# Tuning a nanobody against a winged helix domain

A lone tryptophan sits on a strand of this binding site, which also takes in helices and loops. The target is a winged helix-turn-helix domain-containing protein from Zetaproteobacteria, and the binder is a nanobody. All structures and changes in binding here are computed, with no measurement to confirm them.

Target: MSASTSQQRNEIIRMIRSKGRMSTLDARNNGIMHPAMRVKELRNQGHKIVTNWINQTDHAGIGHRIAVYTIDGGSHA

Starting nanobody: QVKLQQSGGGLVQPGGSLRLSCAASESIRIDDGMGWYRQAPGNQRELVATIISSGRTIYADSVKGRFTISRDNAKNTVYLQMNNLEPGDTAVYYCNLAREGPDGGEIDYWGQGTQVTVSS

Modelled complex:
């Protein structure tokens, strides 16, 4: 089921709060095809989303990095 | 740059079947988003199906049960099997690959488009 951008932004927040983080792979596994754009929108709305990077190995064994998003709650600094 | 080469369209009678193929010029990453969109004359481009690295699929309601998306990572290819075709499926079908760029933004790659025509 395709979701609106607003629904996608809400789902990102839900995933980060419930699981502690969301990677690009996590987002796409949940049907959010453009997570970086949604995160930019969330930052513009005032959410303190932090981008980190992890190595991801593809099916051919070739590594590349993907973004991992967390929310900085201030109390965890 | 990823290049997407489409094949497999054509003219078919109602109730017929077609299989679309989309071959990528590079390895498809586990985190790449791939799918098919279509555009009929006078309409906006609409999502038909997507497939993600886990094999999870998402379909437009109008094609559920009739279309099947699949991927072959060894061949860097995505397929759309279209069964029980209806005149309403007539459109140009576009393959899409959404990839995270080096700066963290999304890059969309599009195939050249494949005409599918369903008419009696």

Residues are numbered sequentially along each chain, not by an antibody scheme. Each step edits the template, meaning the best design so far.

## Step 1: G104W

Problem: What does G104W, a large ring in CDR3, do?

Solution: It underperforms in silico. The glycine only grazes the target's A36, W53 and Y69, and the variant has no reliable pose. The loop may need glycine's flexibility or small size.

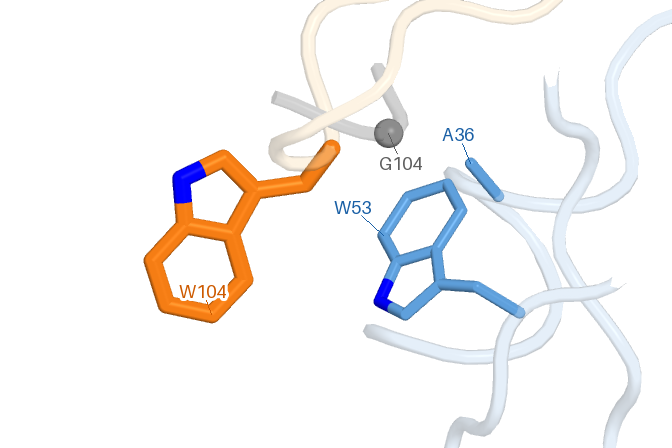
G104W overlaid on the earlier pose near target A36 and W53, with the old side chain gray, the new one orange and target residues blue. The close-ups each come from a single predicted structure, whose polar contacts are dashed; a bond that most other predictions lack is treated as absent in the text.

## Step 2: D108N

Problem: How does D108N, which removes a CDR3 charge, fare?

Solution: Predicted binding is reduced. The aspartate packs against and hydrogen-bonds to target H34, while the asparagine variant cannot be placed with confidence. The shapes are similar, so charge probably matters.

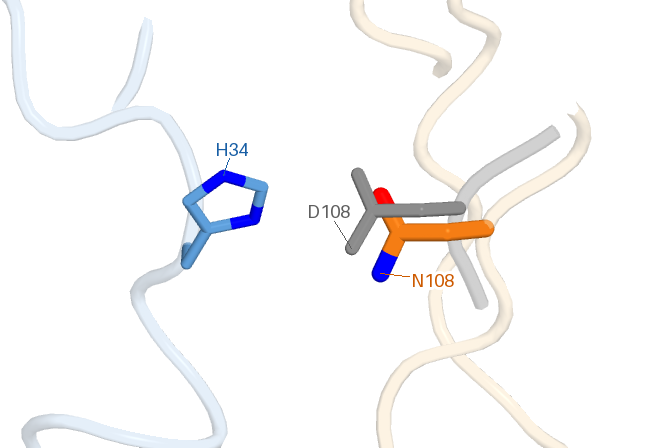
D108N beside target H34.

## Step 3: I30T + E106Q

Problem: What follows from I30T + E106Q, in CDR1 and CDR3?

Solution: The pair ranks worse, and its pose is uncertain. In the template, I30 rests on target Q56 and H59. Binder E106 lies against target H34, P35 and A36, hydrogen-bonding to the backbone of A36 and M37. Either edit could be responsible.

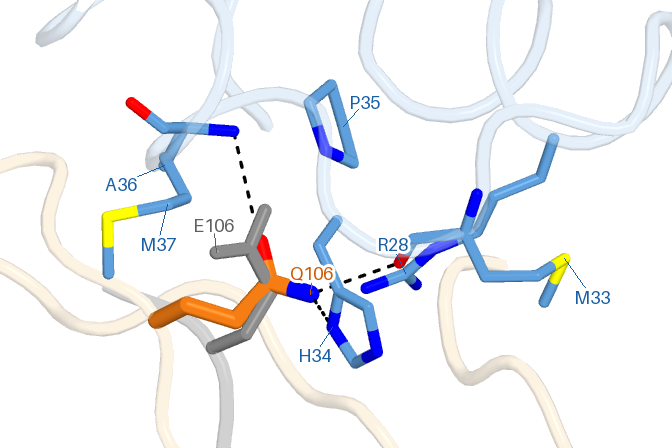
E106Q near target H34, P35, A36 and M37.

## Step 4: D31N + D32S

Problem: What happens when D31N + D32S neutralizes two CDR1 acids?

Solution: Predicted affinity falls, and no dependable pose emerges. Binder D31 packs on target L25, H64 and I66, hydrogen-bonds to H64, and bonds through its backbone to R28, which binder D32 just brushes. Lost charge near that arginine is a plausible cause.

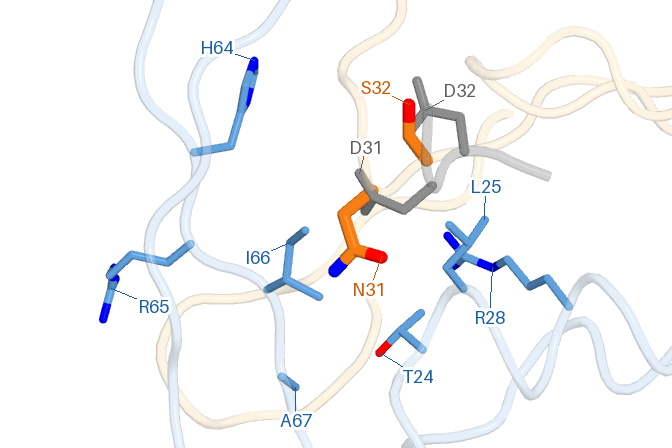
D31N + D32S near target L25, R28, H64 and I66.

## Step 5: S53G

Problem: Does S53G, in CDR2, make a difference?

Solution: It ranks far better and becomes the template. Neither serine nor glycine holds a steady target contact here, but the neighbors shift. Binder I52 trades target N29 for M33, and binder S54 gains a hydrogen bond to N29. Glycine may let the loop settle more comfortably.

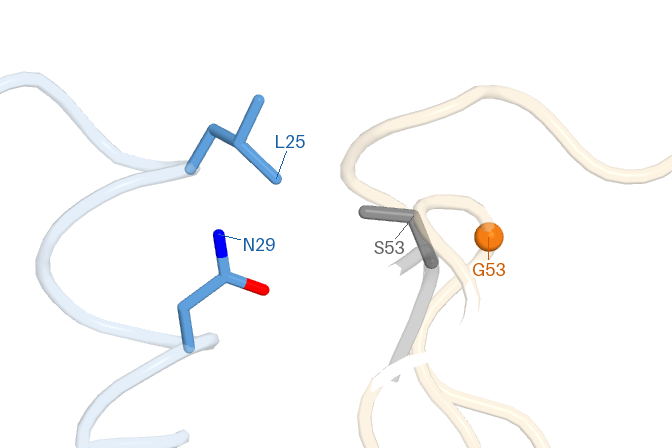
S53G near target L25 and N29.

## Step 6: D31E + R56K

Problem: How do the conservative swaps D31E + R56K, in CDR1 and CDR2, compare?

Solution: They outperform the template in silico, and both carry forward. Binder D31 no longer engages target H64 after the previous step, whereas the longer glutamate packs on it and hydrogen-bonds to it. Binder K56 still leans on target N29 but lacks arginine's bond to its backbone. This step alone cannot divide the credit.

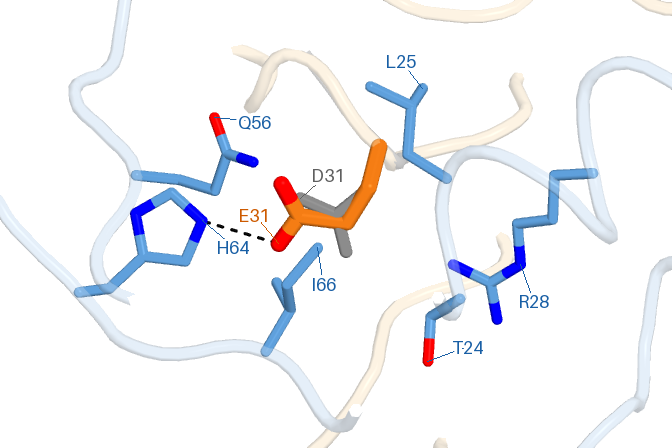
D31E among target L25, R28, H64 and I66.

## Step 7: G104H + D108Q

Problem: What does G104H + D108Q do to CDR3?

Solution: It is predicted to destabilize the complex greatly, and the pose becomes unreliable. The edits fill the glycine position and remove the acid that holds target H34, though their separate costs are unknown.

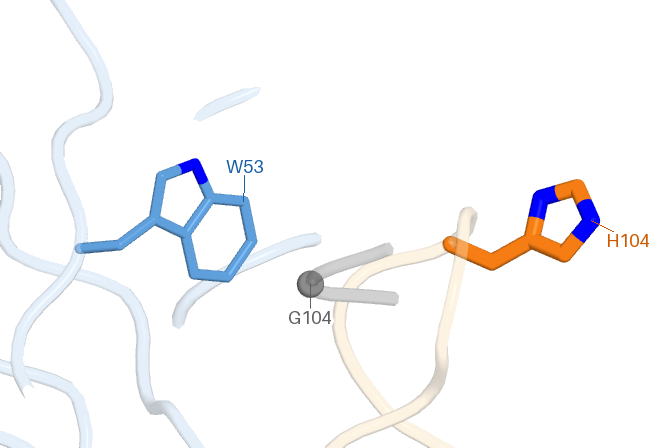
G104H overlaid on the earlier pose beside target W53.

## Step 8: P102S + G104I

Problem: How does CDR3 respond to P102S + G104I?

Solution: Predicted binding is reduced. Proline's backbone hydrogen bond to target R65 disappears, the serine merely skims target W53, and the isoleucine finds no lasting partner. Binder E100 gains packing on W53, while I30 leaves target Q56. Swapping both proline and glycine probably reshapes the loop.

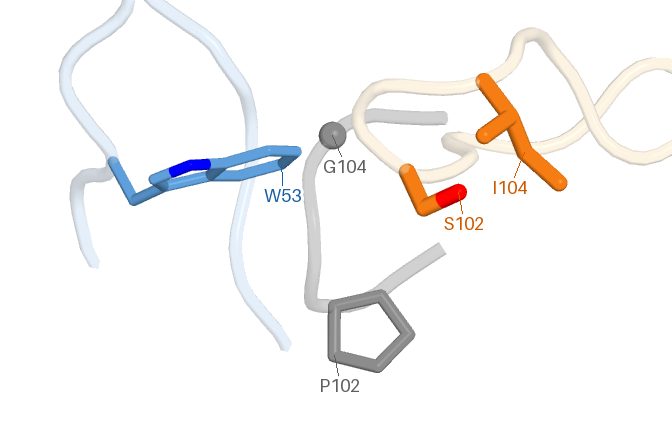
P102S + G104I near target W53, with the old binder overlaid on the new pose.

## Step 9: E31D

Problem: What does the CDR1 reversion E31D show?

Solution: It ranks worse. Aspartate keeps the contacts with target L25, I66 and R28 but loses H64. Since binder K56 stays in place, this isolates a benefit of glutamate, most likely its reach.

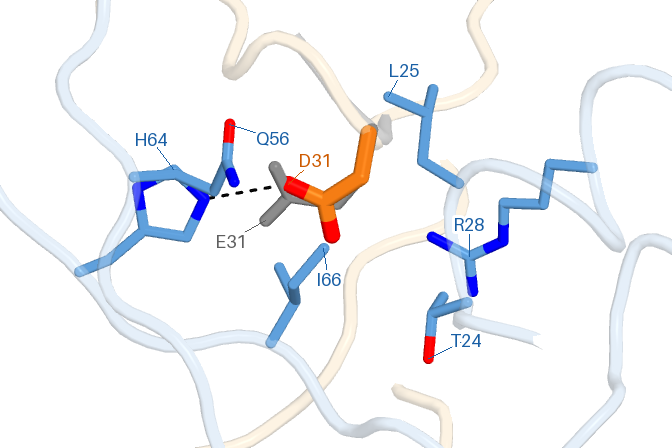
E31D among target L25, R28, H64 and I66.

## Step 10: E106Y + D108T

Problem: What comes of replacing two CDR3 acids with E106Y + D108T?

Solution: Predicted affinity falls sharply, with no trustworthy pose. Both acids contact target H34, and E106 also bonds to the backbone of target A36 and M37. Carboxylates often suit exposed backbone amides at the start of a helix, and a bulky tyrosine would be a poor substitute.

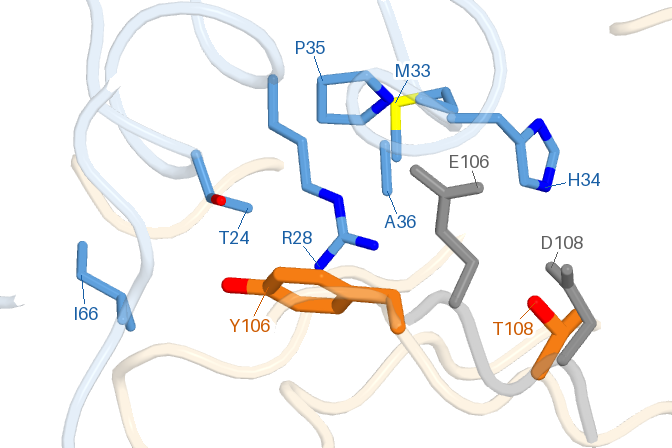
E106Y + D108T overlaid on the earlier pose near target H34, P35 and A36.

## Step 11: G104W

Problem: How does G104W behave on the current template?

Solution: It underperforms by a wide margin in silico. This time the ring packs on target W53, where glycine made only glancing contact. That packing does not explain the loss, which may come from strain in the loop.

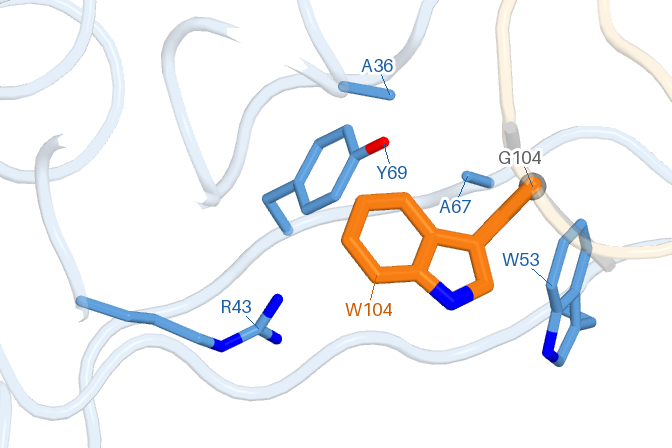
G104W near target A36, W53 and Y69.

## Step 12: I52F

Problem: What is the effect of I52F in CDR2?

Solution: The variant ranks far worse. Isoleucine nestles against target R28 and M33, but phenylalanine yields no convincing pose. The spot may be too tight for an aromatic ring.

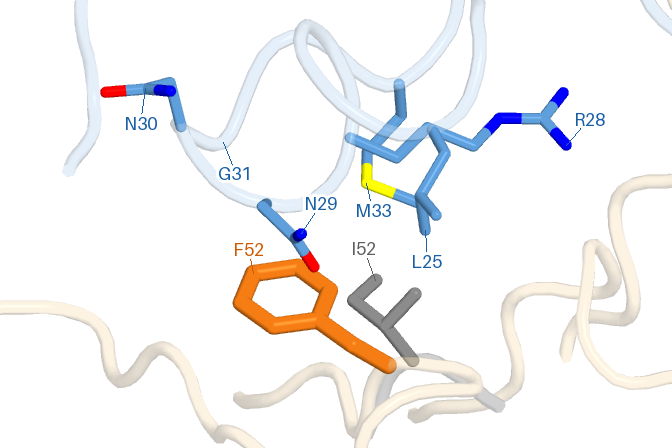
I52F overlaid on the earlier pose near target R28 and M33.

## Step 13: S54Y

Problem: Does S54Y, another CDR2 edit, change the picture?

Solution: Predicted binding is greatly reduced, and the placement is uncertain. Serine hydrogen-bonds to target N29. Tyrosine also carries a hydroxyl, but probably holds it too far out to do the same job.

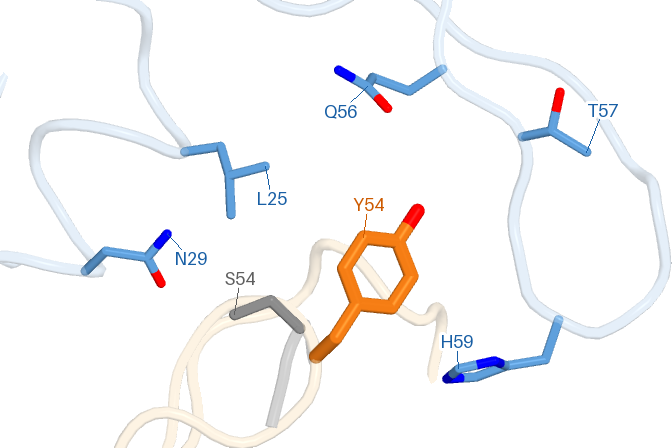
S54Y overlaid on the earlier pose near target N29 and H59.

## Step 14: E31D + D103S

Problem: How does E31D fare alongside a CDR3 edit, as E31D + D103S?

Solution: The pair ranks far worse. Aspartate keeps the hydrogen bond to target H64 this time but loses the packing against it. The serine grazes target W53 and R65, where binder D103 grazed only W53. The drop exceeds that of E31D alone, hinting that D103 matters in a way its contacts do not show.

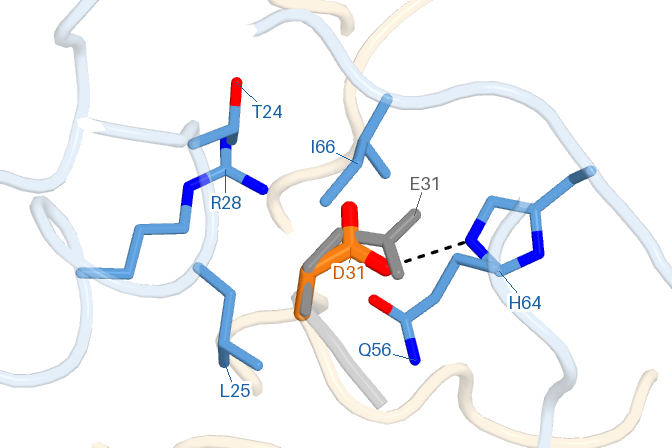
E31D near target L25, R28, H64 and I66.

## Step 15: E106D

Problem: What does shortening a CDR3 acid with E106D do?

Solution: Predicted binding is improved, and this becomes the template. Aspartate gives up packing on target P35 but retains H34, A36 and the bonds to the backbone of A36 and M37. A shorter, less flexible chain may hold those bonds at lower cost.

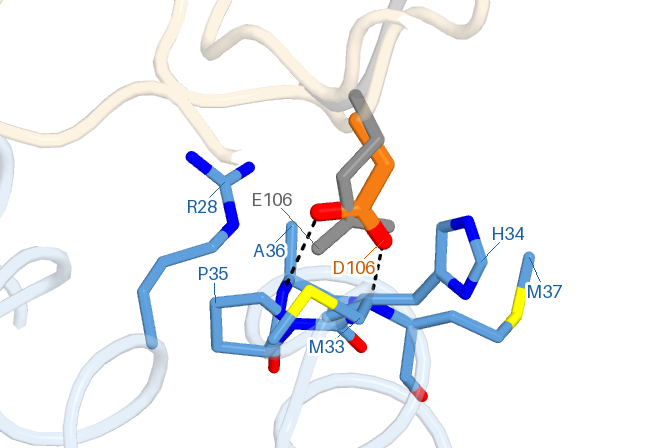
E106D beside target H34, P35, A36 and M37.

## Step 16: E100N

Problem: How does E100N, a shorter and neutral CDR3 residue, compare?

Solution: Predicted affinity falls steeply. Asparagine keeps the hydrogen bonds to target T24 and the A67 backbone but stops packing on A67, while binder R99 gains a backbone bond to target R28. Such modest changes hardly explain the drop, so lost charge may contribute.

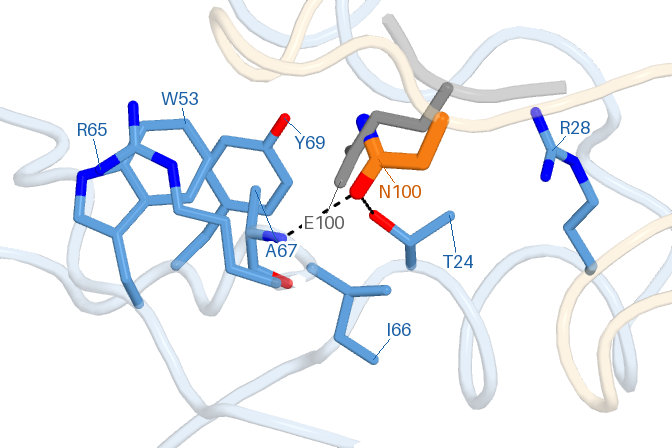
E100N among target T24, I66 and A67.

## Step 17: D32M

Problem: What happens with D32M in CDR1?

Solution: It is predicted to destabilize the complex. Both side chains only brush target R28. Binder R29 gains a salt bridge to target D58, and a backbone bond to R28 moves from binder A98 to R99, but E31 loses its packing on target H64. That loss, or the missing charge, may outweigh the gains.

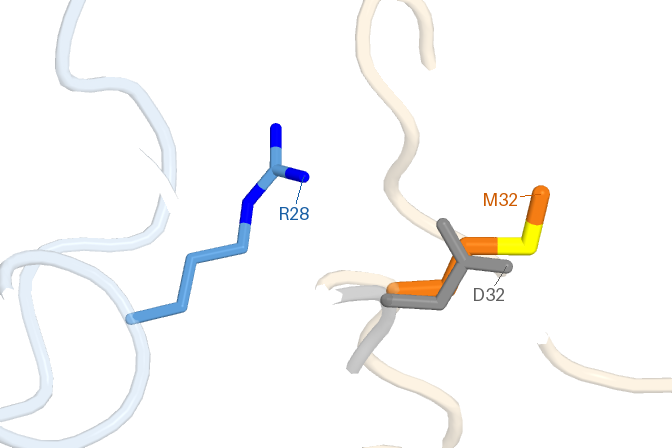
D32M beside target R28.

## Step 18: G33K

Problem: What does G33K, adding a positive charge to CDR1, do?

Solution: It ranks far worse and has no credible pose. The glycine lightly touches target R28, so lysine could both crowd and repel that arginine.

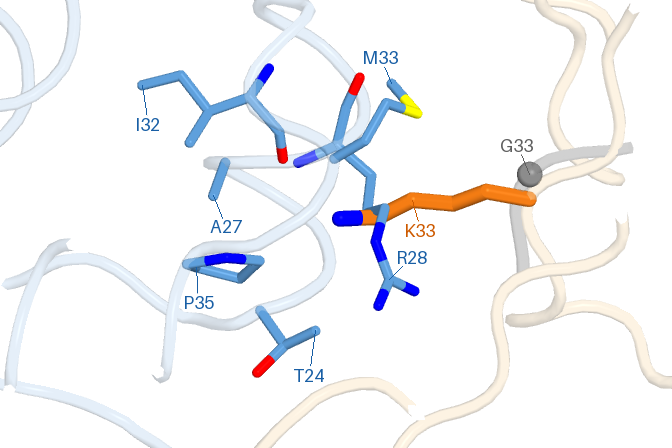
G33K overlaid on the earlier pose near target R28 and M33.

## What this target wants

The best design comes from step 15 and carries D31E + S53G + R56K + E106D. It ranks far better than the start, with a confidently modelled interface.

Final nanobody: QVKLQQSGGGLVQPGGSLRLSCAASESIRIEDGMGWYRQAPGNQRELVATIIGSGKTIYADSVKGRFTISRDNAKNTVYLQMNNLEPGDTAVYYCNLAREGPDGGDIDYWGQGTQVTVSS

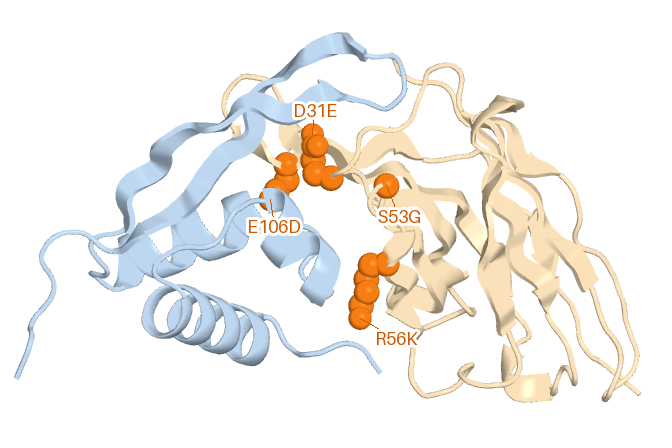
The final complex, with the target pale blue, the binder pale orange and side chains that differ from the start as orange spheres.

The predictions favor acids at the binder's main anchors: E31 reaching target H64, E100 against target T24 and A67, the short D106 at the backbone of target A36 and M37, and D108 on target H34. In CDR2, they favor binder I52 against target R28 and M33, a flexible G53, and a small, polar S54 beside target N29.

They argue against neutralizing those acids or binder D32, adding aromatic bulk at binder positions 52 and 54, or replacing binder G33 and G104, which appear useful despite hardly touching the target.